The target was GD13993, a protein from the melanogaster subgroup of fruit flies, or possibly one domain of it: MPTFEEIVEKAKNFKNLPSKEEFLEFYGYYKQATVGDCNIEEPEDEEKKARYNAWKSKAGLTAEDAKAYYIEVYKKYAPQYE

The starting design was a minibinder of 87 residues: DEEEEEEELEEEAEELERLLREALSQLRSVQRRGKRMLREASGSGSAAERAKLEDLFKFYYNFAVDFLKDVSAKYAEVKEKLKKIKQ

The site centred on the target's loop from F14 to S19, which offered exposed backbone for hydrogen bonds and a hydrophobic side chain, L17. Nearby target helices added the aromatic F23 and the charged K12, K20, E47 and R51. The binder's first helix met the loop with R33, R36 and M37. Its second helix laid L56, F59, Y60 and F63 over the area around target L17 and F23, flanked by salt bridges from binder D55 to target K20 and from binder D66 to target R51.

Every structure and binding effect here was computed, not measured. Each step made one or more substitutions in the best binder so far, called the parent.

Step 1 combined R33->I, Y60->H and F63->A. For this variant, the predicted strength of binding shrank sharply. R33 had hydrogen-bonded to the backbone of target K12 and F14, whereas isoleucine only rested against L17. Histidine lost the tyrosine's hydrogen bond to the target's P18 backbone and most of its packing, and A63 reached only target F23. The whole pose shifted too, so no single substitution could be blamed.

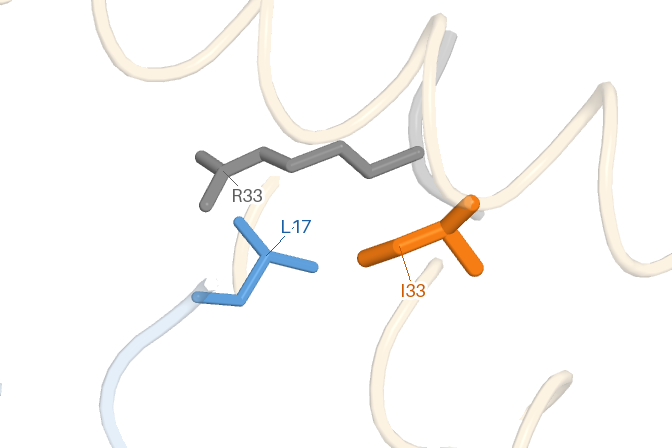
R33->I near target L17, with the old binder laid onto the new pose, the old side chain gray, the new one orange and the target's residues blue. Throughout, dashed lines are the polar contacts of just the one model drawn; the text follows the consensus of the predictions, so the two can differ.

Step 2 introduced Q26->F, M37->Q and F57->Y. In their presence, modelled binding appeared about the same. Q37 stayed against target N16 and exchanged methionine's packing on L17 for a hydrogen bond to its backbone. The new rings found little to do: F26 only grazed target K12, and Y57 had no lasting partner. The parent was kept.

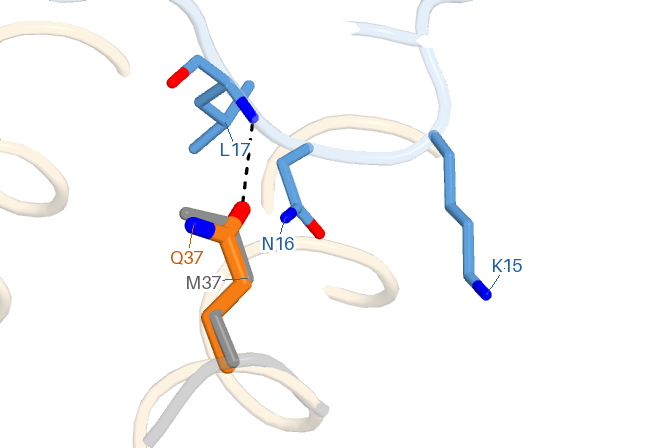
M37->Q beside target K15, N16 and L17.

Step 3, F59->L in the second helix, greatly weakened predicted affinity. Leucine still reached target K20, F23 and E47, but the salt bridge from binder D55 to target K20 disappeared. Touching the same residues does not guarantee the same fit, and the broad, flat ring may have filled this space better while holding the lysine in place.

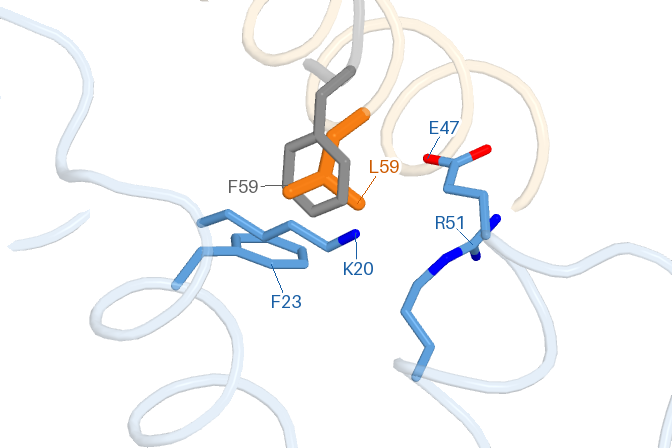
F59->L among target K20, F23, E47 and R51.

Step 4 made V30->I, G34->I and R36->H in the first helix. For this variant, computed binding strength fell steeply. I30 remained at the fringe of target L17, and I34 gained packing against it. The shorter H36, however, lost arginine's hydrogen bonds to target K15 and N16, and binder L56 came away from target P18 and K20. Either the lost bonds or crowding where glycine had been could have contributed.

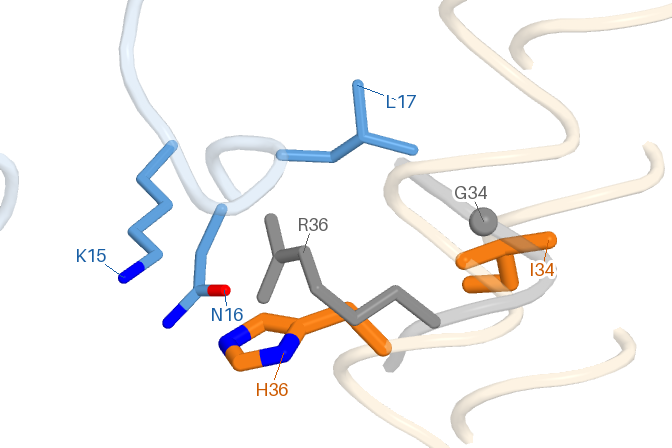
R36->H and G34->I facing target K15, N16 and L17.

Step 5 was L56->F. With this substitution present, predicted binding appeared greatly diminished. Leucine had nestled against the target from L17 through K20. The variant could not be placed reliably, so its contacts were unknown, though a rigid, larger ring plausibly did not fit this bend of the target.

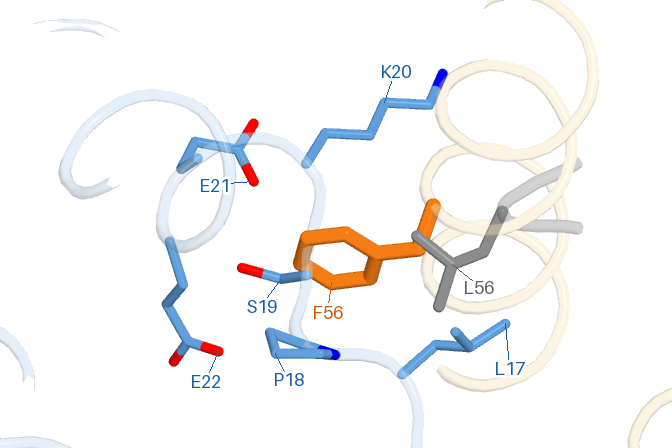
L56->F, with the variant laid onto the parent's pose near target L17, P18, S19 and K20.

Step 6, R33->I alone, left predicted affinity about where it was, and the parent stayed. Isoleucine gave up the hydrogen bonds to the backbone of target K12 and F14 and lay against N16 and L17. Hydrophobic packing apparently made up for the polar contacts. This suggested that the loss in step 1 had involved the other substitutions.

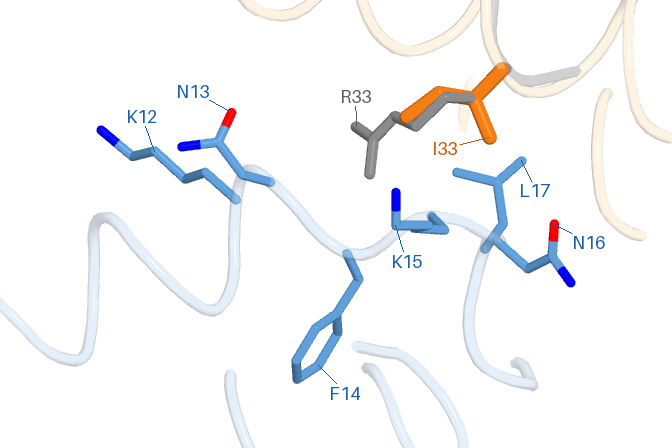
R33->I along the target's stretch from K12 to L17.

Step 7 made F67->E in the second helix. For this variant, the predicted strength of binding grew, and it became the parent. Neither side chain held a steady contact with the target, but elsewhere binder Q26 gained a hydrogen bond to the backbone of target K12, and binder R33 met target N13. A negative charge may have suited this lysine-rich site, although contacts at position 67 did not explain the gain.

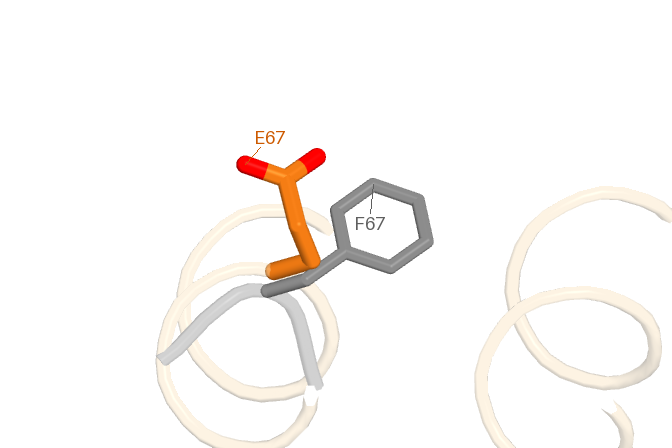
F67->E, with no target residue close enough to be drawn.

Step 8 introduced G34->D. In its presence, modelled binding appeared much diminished. Glycine had sat just within reach of target L17, and aspartate found no partner. Binder F57 picked up target L17, but the contacts gained in step 7 vanished, as did the packing of binder R33 on target K15. An unpaired charge near a hydrophobic side chain was probably costly.

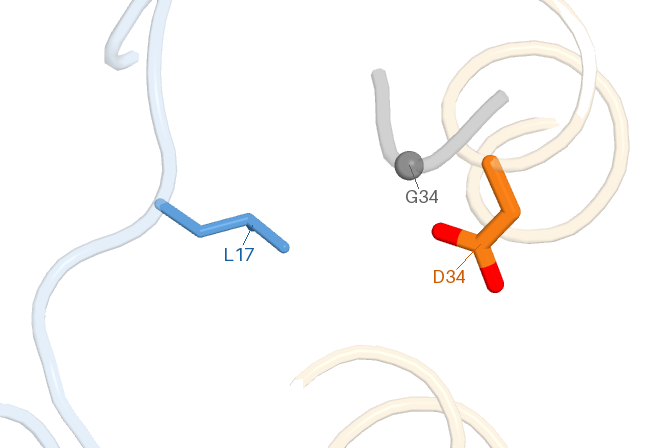
G34->D near target L17.

Step 9, Q26->D, made little difference to computed affinity and was not carried forward. Glutamine had lain against target K12 and bonded to its backbone, while aspartate formed a salt bridge with the same lysine. Binder R33 also lost touch with target N13. Surface salt bridges often add little, since water already solvates both charges well.

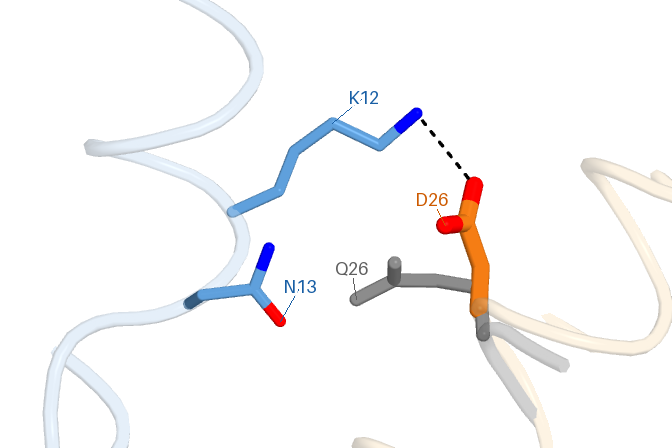
Q26->D beside target K12 and N13.

Step 10 combined E22->D, R33->M and D55->E. For this variant, expected binding strength dropped a long way. Binder position 22 had no stable contact in either this parent or the variant, and E55 preserved the salt bridge to target K20. Methionine lay along target K15 to L17 without arginine's backbone bonds, and binder F59 lost target L24. Since isoleucine had shed the same bonds harmlessly, the contacts did not readily explain so large a fall.

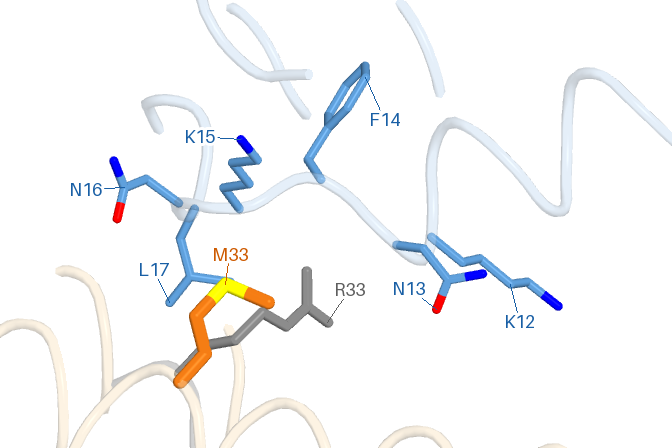
R33->M along target K12 to L17.

Step 11 was M37->F. With phenylalanine there, predicted binding appeared diminished. The flexible methionine had fitted against target N16 and L17, but the ring held on to neither. Binder Q26 and R33 also lost their hydrogen bonds to the backbone of target K12. Shape seemed to matter more here than hydrophobicity.

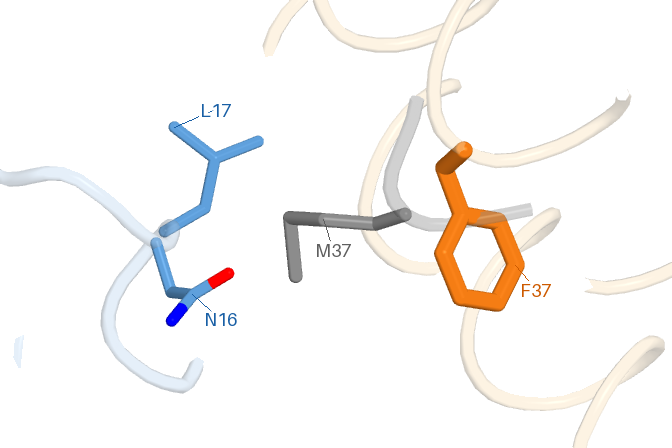
M37->F near target N16 and L17.

Step 12, with S29->G, R33->M and L56->T, severely weakened predicted affinity. The small, polar threonine only brushed target L17 and P18, where leucine had covered L17 through K20. Methionine again lacked the backbone bonds, and binder Q26 let go of target K12. Glycine removed only a faint contact with target N13, but it tends to loosen a helix, so each substitution could have played a part.

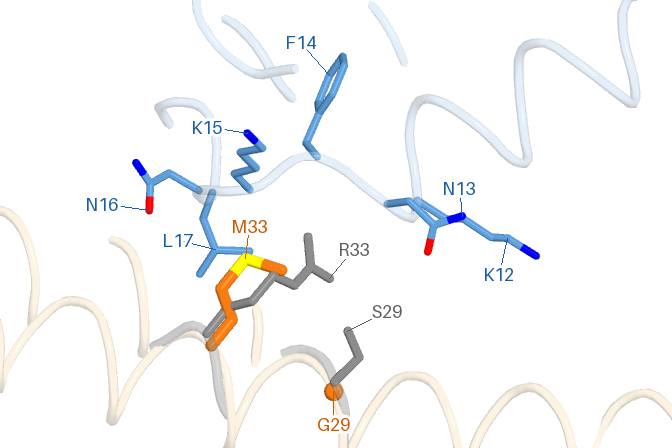
R33->M and S29->G opposite target K12 to L17.

Step 13 made R36->T. For this variant, the computed strength of binding declined. Arginine had hydrogen-bonded to the backbone of target K15 and to N16, while threonine made no lasting contact, and the contacts gained in step 7 were lost as well. Together with the histidine in step 4, this implied that position 36 needed a long hydrogen-bond donor to reach the loop.

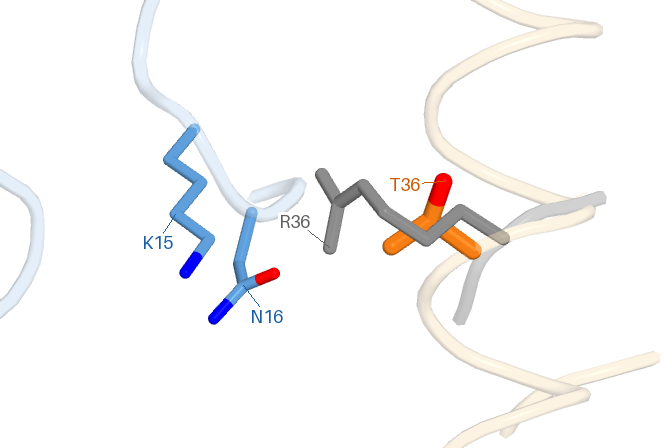
R36->T facing target K15 and N16.

Step 14 brought together R33->I, M37->Q and F63->A. In their presence, predicted binding appeared enhanced, and this design, still carrying E67, became the parent. I33 lay against target N16 and L17, Q37 bonded to the L17 backbone, and A63 kept target F23 and R51 while losing Y27. Farther along the first helix, binder L19 met target T34, and binder S25 and S29 engaged target K12. Some contacts went, including the hydrogen bond from binder N62 to target E47.

Each substitution had appeared before in a variant that brought no gain. The smaller side chains may have let the helices settle differently on this parent, but the credit belonged to the combination.

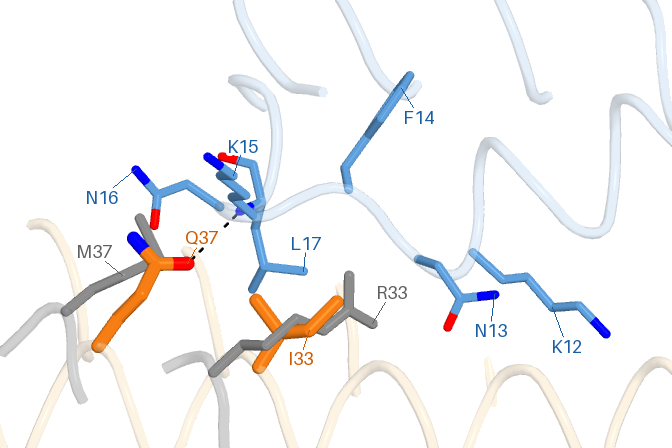
R33->I and M37->Q along target K12 to L17.

Step 15, with R18->H, I33->L and L56->Y, cut modelled affinity heavily. Position 18 remained marginal to target E5. L33 kept target L17 but not N16, and Y56 kept target K20 but not L17 or S19. Binder R32, R36 and Q37 also lost hydrogen bonds in and beside the target's loop. As in step 5, a ring at position 56 may have been too bulky, though here it was not tested alone.

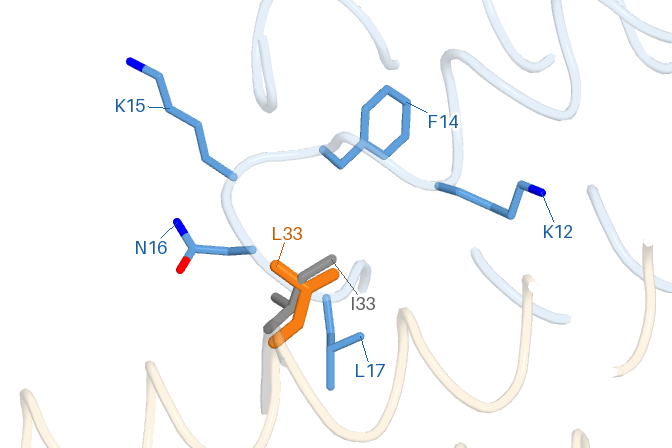
I33->L near target K12 and F14 to L17.

Step 16 was A63->K. For this variant, predicted binding strength shrank markedly. Lysine reached target Y27 as well as F23 and R51, yet the contacts that binder L19, S25 and S29 had gained in step 14 disappeared. The long side chain probably undid that seating, and it also put a positive charge near target R51.

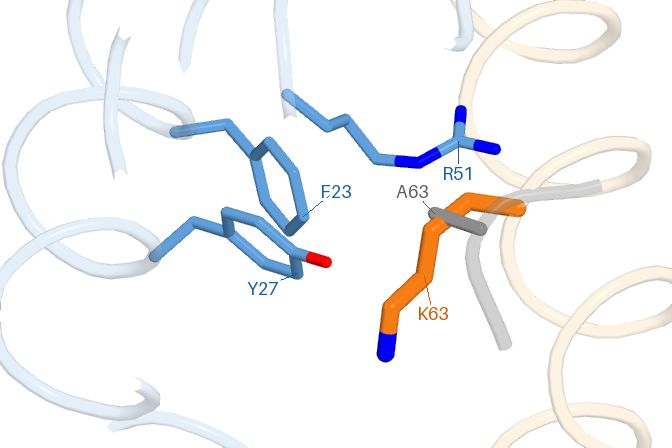
A63->K among target F23, Y27 and R51.

Step 17 introduced S29->P, Q37->E and L56->F. With these present, computed binding appeared reduced. Proline still touched target K12, although it generally strains a helix. Glutamate, which lacks glutamine's amide donor, lost the bond to the target's L17 backbone, and F56 only skimmed target L17 and K20. Binder R28 gained a salt bridge to target E9, while binder D55 lost its own to target K20.

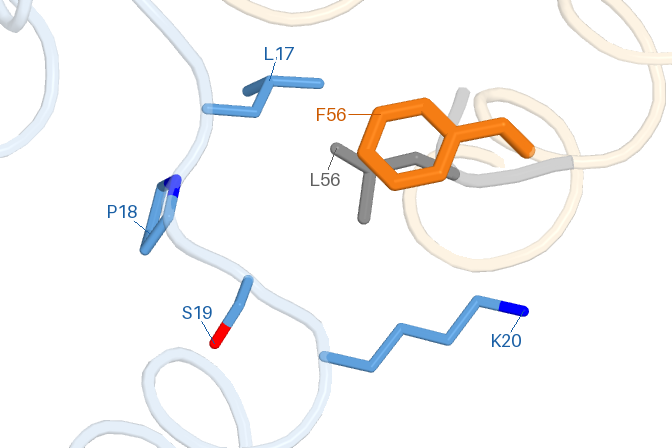
L56->F beside target L17, P18, S19 and K20.

Step 18, D66->E, left predicted affinity essentially as it was. The longer acid maintained the salt bridge with target R51 and added contact with target K48. Either length evidently served to pair the charges, and the parent was retained.

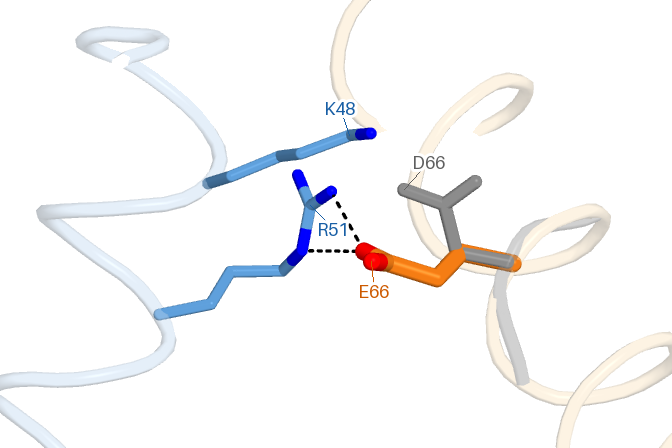
D66->E near target K48 and R51.

Step 19 combined Q37->E, A63->F and E67->D. For this variant, the expected strength of binding fell greatly. In the parent, E67 formed a salt bridge with target K31, which the shorter aspartate did not make. E37 bonded to target N16 in place of the L17 backbone, and binder R36 lost its own bond to N16. F63 regained target Y27 while binder L19 left target T34, echoing step 16. These effects could not be separated.

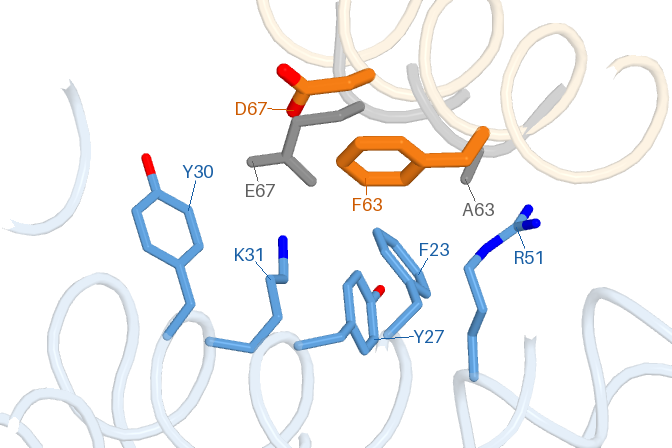
A63->F and E67->D with target F23, Y27, Y30, K31 and R51.

The best design overall was the one from step 14, which carried R33->I, M37->Q, F63->A and F67->E and was predicted to bind better than the start, with a confidently modelled interface: DEEEEEEELEEEAEELERLLREALSQLRSVQRIGKRQLREASGSGSAAERAKLEDLFKFYYNAAVDELKDVSAKYAEVKEKLKKIKQ

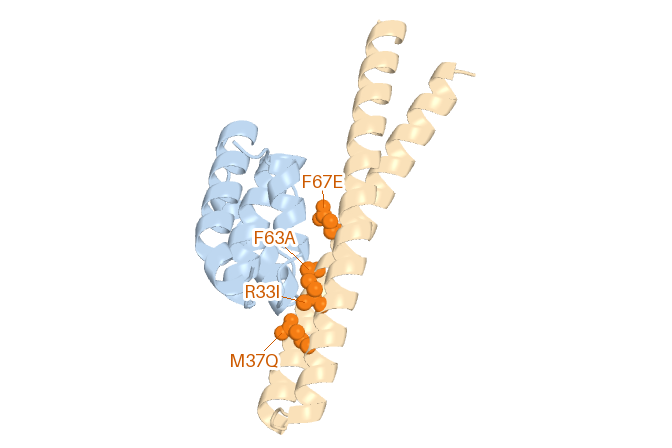
The whole final complex, with the target pale blue, the binder pale orange and the side chains that differ from the start as orange spheres.

The predictions favored a binder with a closely fitted hydrophobic centre on its second helix: leucine at 56 against the target's loop, phenylalanine at 59 over target K20 and F23, and tyrosine at 60 bonding to the target's P18 backbone, although that tyrosine was never changed alone. On the first helix, they favored long polar side chains that could reach the loop's backbone, R36 and Q37, next to an isoleucine at 33 covering target L17. The benefit of I33, Q37 and the small A63 was seen only when they came together.

Around this centre, the preferred design set acids against the target's positive charges, pairing binder E22, D55, D66 and E67 with target K12, K20, R51 and K31, respectively. Position 66 accepted either acid, while only glutamate was seen to reach from 67. The predictions disfavored a ring at 56 or 37, a smaller side chain at 36 or 59, aspartate in place of the glycine at 34, and lysine at 63 beside the target's R51.